# Side-chain recognition between a nanobody and Mini-ribonuclease 3

The target was Mini-ribonuclease 3 from Ruminococcus.

Target sequence: MEPLTQAQARQYSPMALAFLGDSVYEVMVREYLLRQANQPAAKLHDQKVQLVCAAFQAAAAERLLPHLTEDEAGVYKRGRNANNTVPRHTSAQDYHRATGLESLFGYLHLTGAGERLEELFEIVMHTGETPAEE

Starting nanobody, numbered sequentially along the chain: QVQLVESGGGLVQAEGSLRLSCLVSGDVFSRALLGWYRQAPGKQREFVARIYDDDVTEYADSVRGRFTISKDNSKKTLYLQMGSLQPEDTAVYYCRLLDKEAYWGQGTQVTVSS

Predicted complex (target, then binder):
């Protein structure tokens, strides 16, 4: 599909961007895990759950923030500040930061920034609380 | 402005060793994500190794155990020590610095003969 301009992508609500970004992020996590080693599906699933949870995404967002352009930081912050319902047993702060991350990934996907997504994902996969990737 | 200059490439026989260096200008070296990538003729550029600001390293499976990435913050230099080289390692090797943008060097040719 033809990429949207930044202006067009920013017309979507932060929650709509996060809706898309949730899947974009999860596809990237799944491919990352698959490429690391030939593992049974049960182990891939266990590792994936750890990398897509709100706590992990929130930590990754904190590491990403200094590396974001002004445009990207704006998208992240609008998603982080979006009014949403926090799931039971999830830190509100973690959930909001995770939503910001997913909004950013959705935005970058819509604008055709695949290489930028891969660059940011490298930083995402290095948080202090992550499982060993290799 | 950030500039990256690779050196240390050349022709080496199989099972040989080579050390690549990448000199970086600019103040972002110590905080950035640094890495090596390579591109063989007719192939897409592929990841080789990366080193984070906290010195955690990661390697592609094809080079793990044979290559070692390191850096010297005082010299603003990134290194790749390549051992047990095979013809399949033949490629142009690029250093990369990732901060707010990705910066790439011009590449250095590594050729491994049998």
């Amino acid at each position: 599909m033809e990429p949207l301009t930044q202006a067009q992508a920013r017309q979507y609500s932060p929650m709509a961007l996060a809706f898309l970004g949730d899947s974009v992020y999860e596809v990237m996590v799944r491919e990352y895990l698959l490429r690391q080693a030939n593992q049974p599906a049960a182990k891939l699933h266990d590792q994936k759950v750890q990398l897509v949870c709100a706590a992990f995404q929130a930590a990754a967002a904190e590491r990403l923030l200094p590396h974001l352009t002004e445009d990207e930081a704006g998208v992240y912050k609008r998603g982080r500040n979006a009014n949403n319902t926090v799931p039971r047993h999830t830190s509100a702060q973690d959930y909001h930061r995770a939503t910001g991350l997913e909004s950013l990934f959705g935005y970058l996907h819509l604008t055709g920034a695949g290489e930028r997504l891969e660059e940011l994902f490298e930083i995402v996969m290095h948080t202090g609380e992550t499982p060993a990737e290799e | 402005q950030v500039q990256l200059v690779e050196s240390g490439g050349g022709l080496v026989q199989a099972e040989g060793s080579l050390r690549l260096s990448c000199l970086v200008s600019g103040d972002v070296f110590s905080r950035a994500l640094l890495g090596w990538y390579r591109q063989a003729p007719g192939k897409q550029r592929e990841f080789v190794a990366r080193i984070y600001d906290d010195d955690v390293t990661e390697y592609a499976d094809s080079v793990r155990g044979r290559f070692t990435i390191s850096k010297d913050n005082s010299k603003k230099t990134l290194y790749l020590q390549m051992g047990s080289l095979q013809p399949e390692d033949t490629a142009v090797y690029y250093c990369r610095l990732l901060d707010k943008e990705a910066y790439w060097g011009q590449g250095t040719q590594v050729t491994v003969s049998s």

Every structure, and every gain, loss or tie in binding, was a computational estimate rather than a measurement.

## Design 1: Leu33→Asn, Glu58→Tyr and Ala102→Lys

The binder's Leu33, in CDR1, packed against target Glu122, while Glu58 in CDR2 and Ala102 in CDR3 grazed target Met125 and Glu119, respectively. Replacing them with Asn, Tyr and Lys was predicted to be detrimental to binding. No reliable binding arrangement emerged. Losing leucine's nonpolar surface may have mattered, but the edits could not be separated.

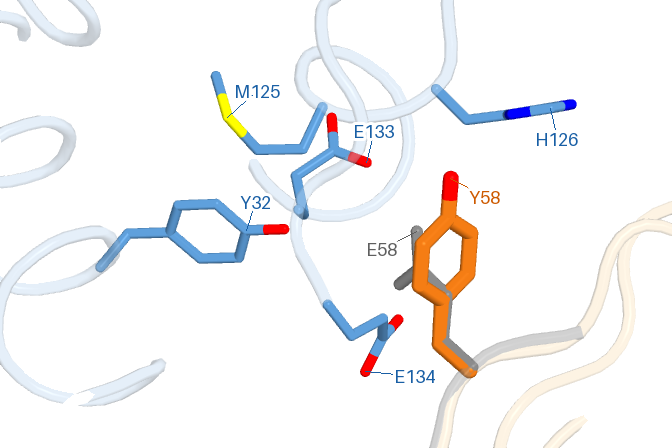
Glu58→Tyr, overlaid on the earlier pose near target Met125 and His126, with the old side chain gray, the new one orange and target residues blue. These views use one predicted model apiece and draw its polar contacts as dashes; some don't hold up in repeat predictions, and the text doesn't count them.

## Design 2: Arg96→Lys

Arg96, in the binder's CDR3, formed a salt bridge with target Glu122. With Lys swapped in, the nanobody ended up a weaker binder in the prediction, and its placement became uncertain. Lysine kept the charge, so arginine's reach and flat, hydrogen-bonding guanidinium group probably mattered too.

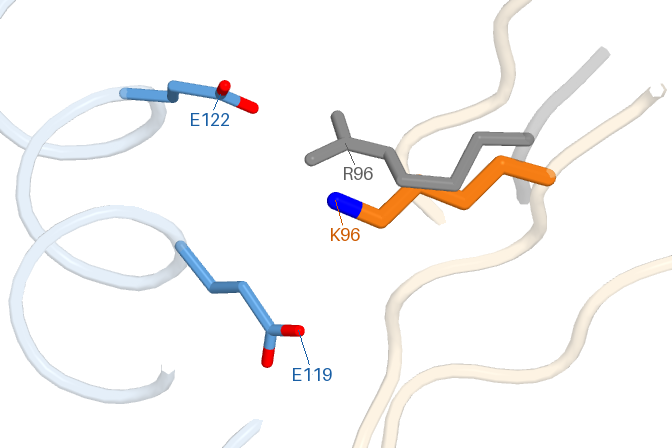
Arg96→Lys, with target Glu119 and Glu122.

## Design 3: Val28→Thr and Asp99→Tyr

Binder Val28, in CDR1, had no lasting target contact, and Asp99, in CDR3, hydrogen-bonded to target His67. With both edits, binding was expected to stay about level with the running best, still the starting nanobody.

Thr28 remained unengaged, while Tyr99 packed against His67, perhaps compensating for the lost hydrogen bond. Elsewhere, binder Asp53 gained a salt bridge with target Arg63, and binder Glu58 approached the like charge of target Glu129. Neither edit was kept.

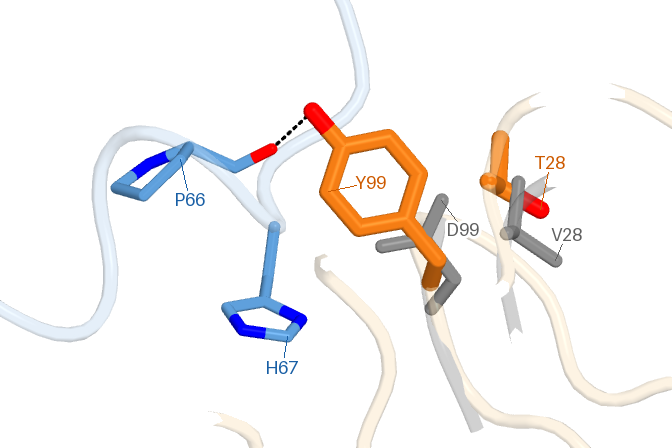
Asp99→Tyr and Val28→Thr, with target Pro66 and His67.

## Design 4: Arg31→Gln and Leu98→Arg

The binder's Arg31, in CDR1, brushed target His67, and Leu98, in CDR3, rested on Glu119 and Ile123 of a target helix. Together, the edits were computed to be detrimental. The nanobody found no dependable position, possibly because a long, charged arginine suited leucine's packing site poorly, although Gln31 could also have contributed.

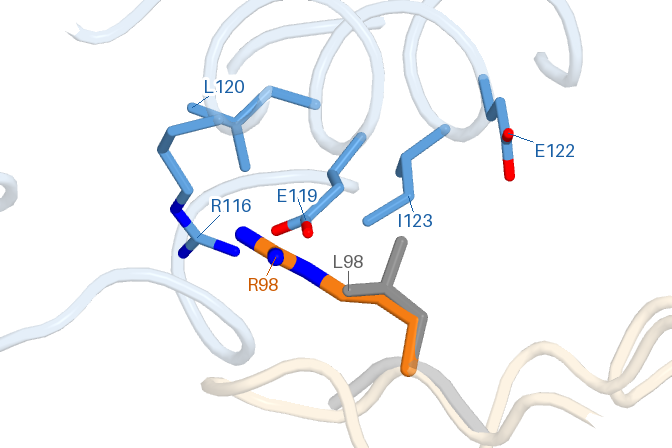
Leu98→Arg, overlaid on the earlier pose, with target Glu119, Glu122 and Ile123.

## Design 5: Arg50→Gly

Arg50, in the binder's CDR2, both packed against target Glu122 and formed a salt bridge with it. Swapping in Gly gave a weaker predicted binder, with no well-defined complex. Glycine offered neither charge nor packing surface, and Arg96 apparently could not hold the glutamate adequately without its partner.

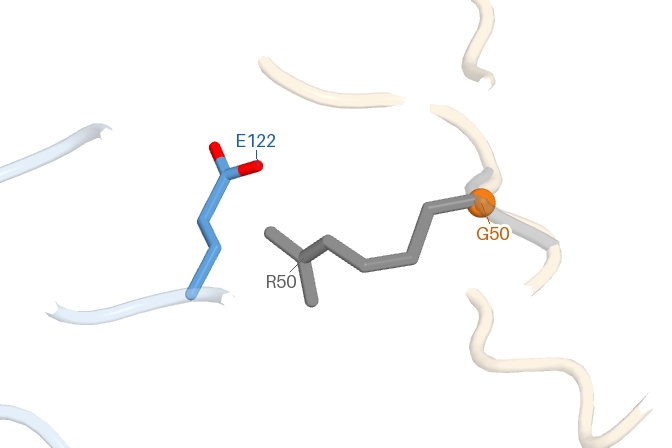
Arg50→Gly, overlaid on the earlier pose, with target Glu122.

## Design 6: Tyr52→Phe

Binder Tyr52, in CDR2, hydrogen-bonded to the backbone of target Glu122 and packed on target His126. With Phe in its place, binding was expected to increase relative to the running best.

The ring still lay against His126, but the hydrogen bond was gone. A partly buried hydroxyl must repay the cost of shedding water, and this one may not have done so. This design became the running best.

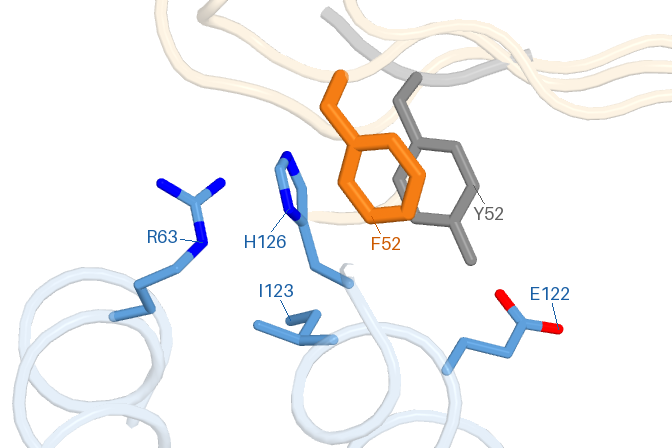
Tyr52→Phe, with target Glu122, Ile123 and His126.

## Design 7: Asp53→Ser and Leu98→Glu

In the running best, the binder's CDR2 residue Asp53 formed a salt bridge with target Arg63, and Leu98 packed on target Glu119. The paired edits were predicted to be strongly detrimental, leaving the binding mode unresolved. Glu98 would have brought a negative charge beside Glu119, while Ser53 could not form the salt bridge. Either might have been costly.

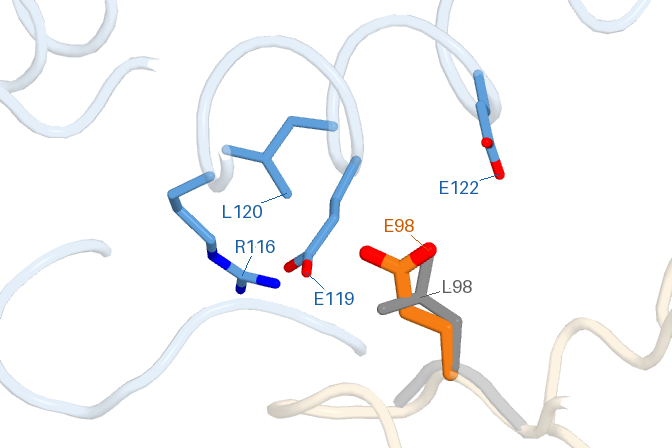
Leu98→Glu, overlaid on the earlier pose, with target Arg116, Glu119 and Glu122.

## Design 8: Leu98→Met

Here binder Leu98, packed against target Glu119, was edited alone. With Met swapped in, the nanobody was modelled as a much weaker binder and had no convincing placement. Methionine is nonpolar too, but unbranched and more flexible. Together with the Arg and Glu variants, this suggested that the site favored leucine's shape as well as its hydrophobicity.

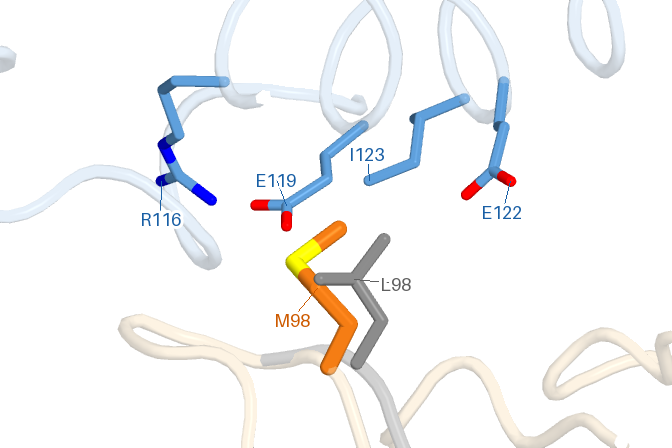
Leu98→Met, with target Glu119, Glu122 and Ile123.

## Design 9: Val56→Gly

Val56, in the binder's CDR2, packed on target His126 and Glu129. For the Gly variant, binding was expected to remain about level with the running best.

Gly56 only skimmed His126, and the binder's framework residue Tyr37 lost its hydrogen bond to target Glu122. Neither that bond nor the valine's packing seemed essential. The edit was not adopted at this stage.

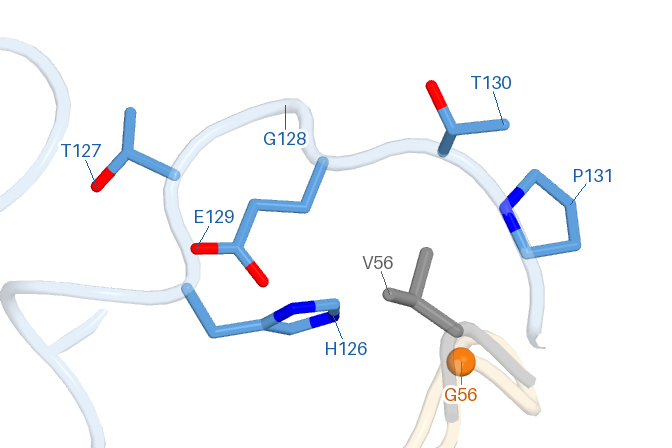
Val56→Gly, with target His126, Gly128 and Glu129.

## Design 10: Arg50→Asn and Asp53→Tyr

Binder Arg50 and Asp53 formed salt bridges with target Glu122 and Arg63, respectively. Exchanging them for Asn and Tyr was computed to be highly detrimental, and no trustworthy complex resulted. Both charge pairs were removed at once. The earlier Gly variant made the loss of Arg50 a plausible cause, without excluding a cost from Tyr53.

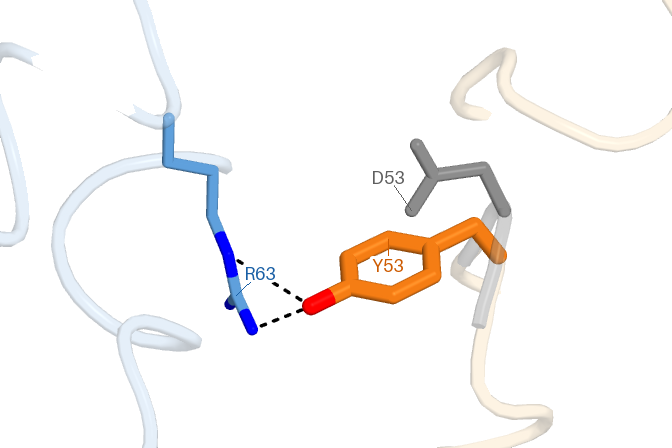
Asp53→Tyr, with target Arg63.

## Design 11: Asp55→Gly, Asp99→Phe and Glu101→Gly

The binder's Asp55, in CDR2, packed on target Pro131. In CDR3, Asp99 hydrogen-bonded to target His67, and Glu101 had no persistent contact. Swapping in Gly, Phe and Gly produced a stronger predicted binder.

Gly55 made no lasting contact, Phe99 lightly touched target Pro66 and His67, and Gly101 grazed target Arg116 and Glu119. Binder Lys100 gave up its hydrogen bonds to the backbone of target Pro66 and Leu68, instead packing on His67 and bonding to it backbone to backbone. This rearrangement may have helped, as may removing acidic side chains near an acidic surface, but no single edit could be credited. All three entered the running best.

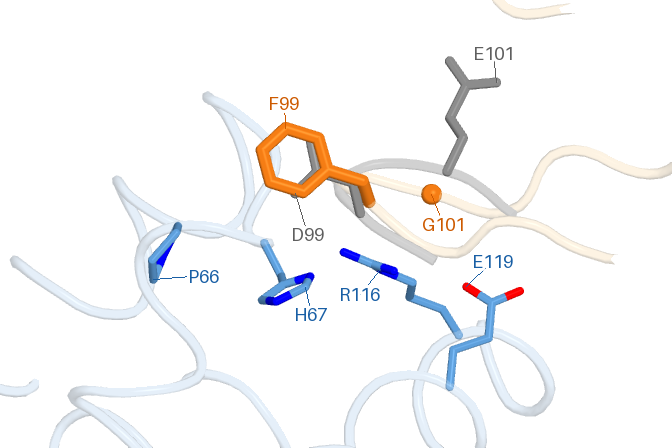
Asp99→Phe and Glu101→Gly, with target Pro66, His67, Arg116 and Glu119.

## Design 12: Leu33→Tyr, Arg50→Thr and Gly101→Glu

Binder Leu33 and Arg50 both packed on target Glu122, the arginine also pairing with its charge, while Gly101 brushed target Arg116 and Glu119. With these edits, binding was expected to fall far below the running best. The nanobody could not be placed with any certainty. Losing Arg50 again offered a likely explanation, though the bulky Tyr33 and the restored acid at 101 may have added to it.

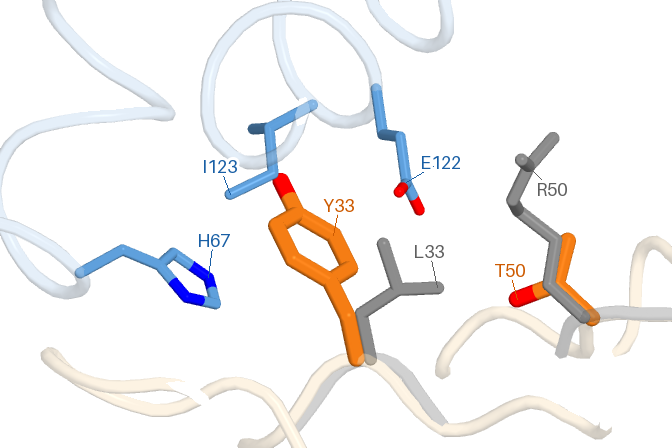
Leu33→Tyr and Arg50→Thr, overlaid on the earlier pose, with target His67, Glu122 and Ile123.

## Design 13: Leu33→Val and Val56→Gly

The binder's Leu33 lay against target Glu122, and Val56 against target His126. Shortening both side chains was predicted to be highly beneficial.

Val33 packed on target Ile123 instead, Gly56 kept only a slight touch on His126, and binder Phe52 gained packing on Glu122. The smaller valine plausibly found a better nonpolar partner and let the phenyl ring settle closer. Val56→Gly alone had been neutral, which pointed toward Val33, but that comparison used an earlier background and the edits may have cooperated. Both were carried into the running best.

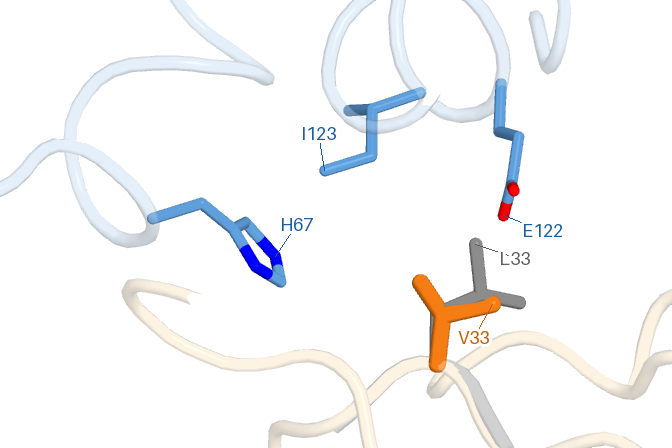
Leu33→Val, with target His67, Glu122 and Ile123.

## Design 14: Asp53→Glu, Gly101→Arg and Ala102→Thr

By now binder Asp53 had no stable target contact. Gly101 skimmed target Arg116 and Glu119, and Ala102 grazed Glu119. With all three edits swapped in, the nanobody was modelled to bind much like the running best.

Glu53 stayed unengaged, and Arg101 touched the same residues just as lightly. Thr102 hydrogen-bonded to Glu119, and binder Lys100 gained a backbone hydrogen bond to Arg116. These bonds may merely have replaced bonds to water. The edits were not retained.

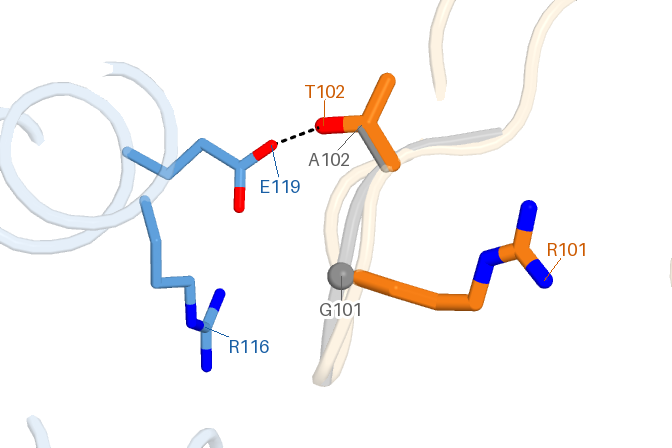
Gly101→Arg and Ala102→Thr, with target Arg116 and Glu119.

## Design 15: Arg96→His

Binder Arg96 still formed its salt bridge with target Glu122. For the His variant, binding was expected to decrease sharply, and no credible arrangement was found. Histidine is shorter and mostly uncharged at neutral pH. As with lysine, the result suggested a need for arginine's combination of charge, length and geometry.

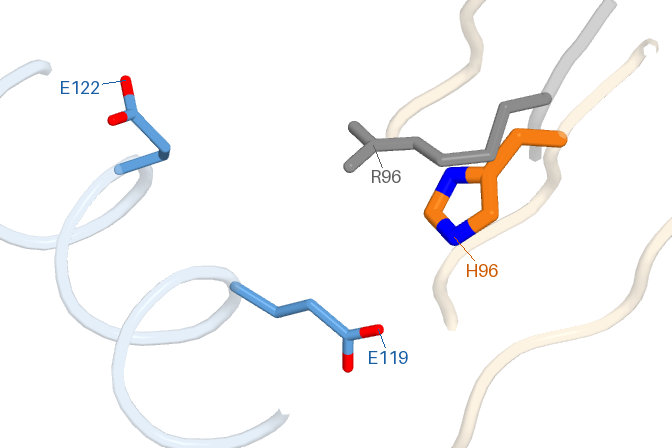
Arg96→His, with target Glu119 and Glu122.

## Design 16: Gly101→Gln

Binder Gly101 made only glancing contact with target Arg116 and Glu119. The edit to Gln was computed to be roughly neutral. Gln101 just brushed Arg116, consistent with a peripheral position that had room for a side chain but gained little from one. Glycine was retained.

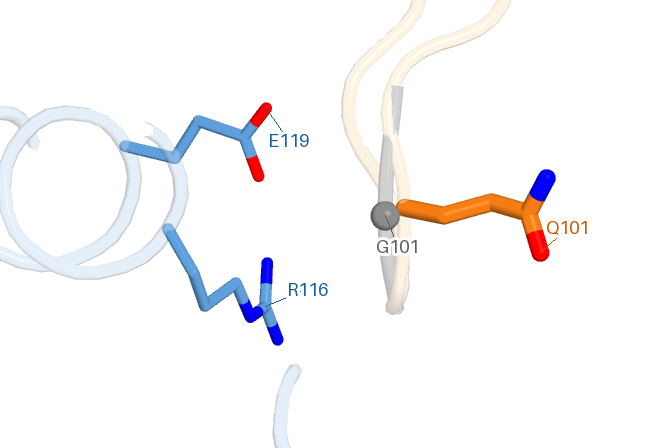
Gly101→Gln, with target Arg116 and Glu119.

## The resulting nanobody and what the target favored

The best overall was design 13, carrying Leu33→Val, Tyr52→Phe, Asp55→Gly, Val56→Gly, Asp99→Phe and Glu101→Gly. It was predicted to bind far better than the starting nanobody, with a confidently modelled interface.

Final sequence: QVQLVESGGGLVQAEGSLRLSCLVSGDVFSRAVLGWYRQAPGKQREFVARIFDDGGTEYADSVRGRFTISKDNSKKTLYLQMGSLQPEDTAVYYCRLLFKGAYWGQGTQVTVSS

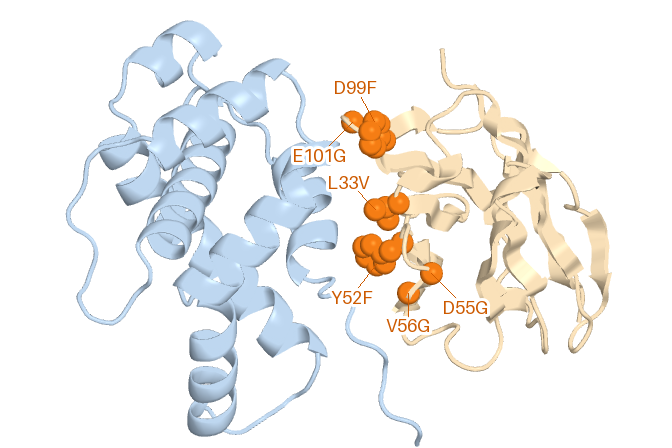
The whole final complex, with the target pale blue, the binder pale orange and side chains that differ from the start as orange spheres.

The predictions favored a binder centered on the target's helical Glu122, with Arg50 and Arg96 both forming salt bridges to it. Around them, they favored closely fitted nonpolar side chains: a small Val33 on target Ile123, an aromatic Phe52 on target Glu122 and His126, and a branched Leu98 on target Glu119. Binder Asp54 hydrogen-bonded to and packed on target His126, and Lys100 held target His67 through backbone bonding and packing, although neither was itself edited.

Binder positions 56, 99 and 101 appeared more permissive, and extra hydrogen bonds at the edge brought no clear predicted gain. The predictions argued against replacing either arginine or Leu98, even with a chemically similar residue. Asn or Tyr at position 33 also appeared only in designs with weaker predicted binding, though always alongside other edits.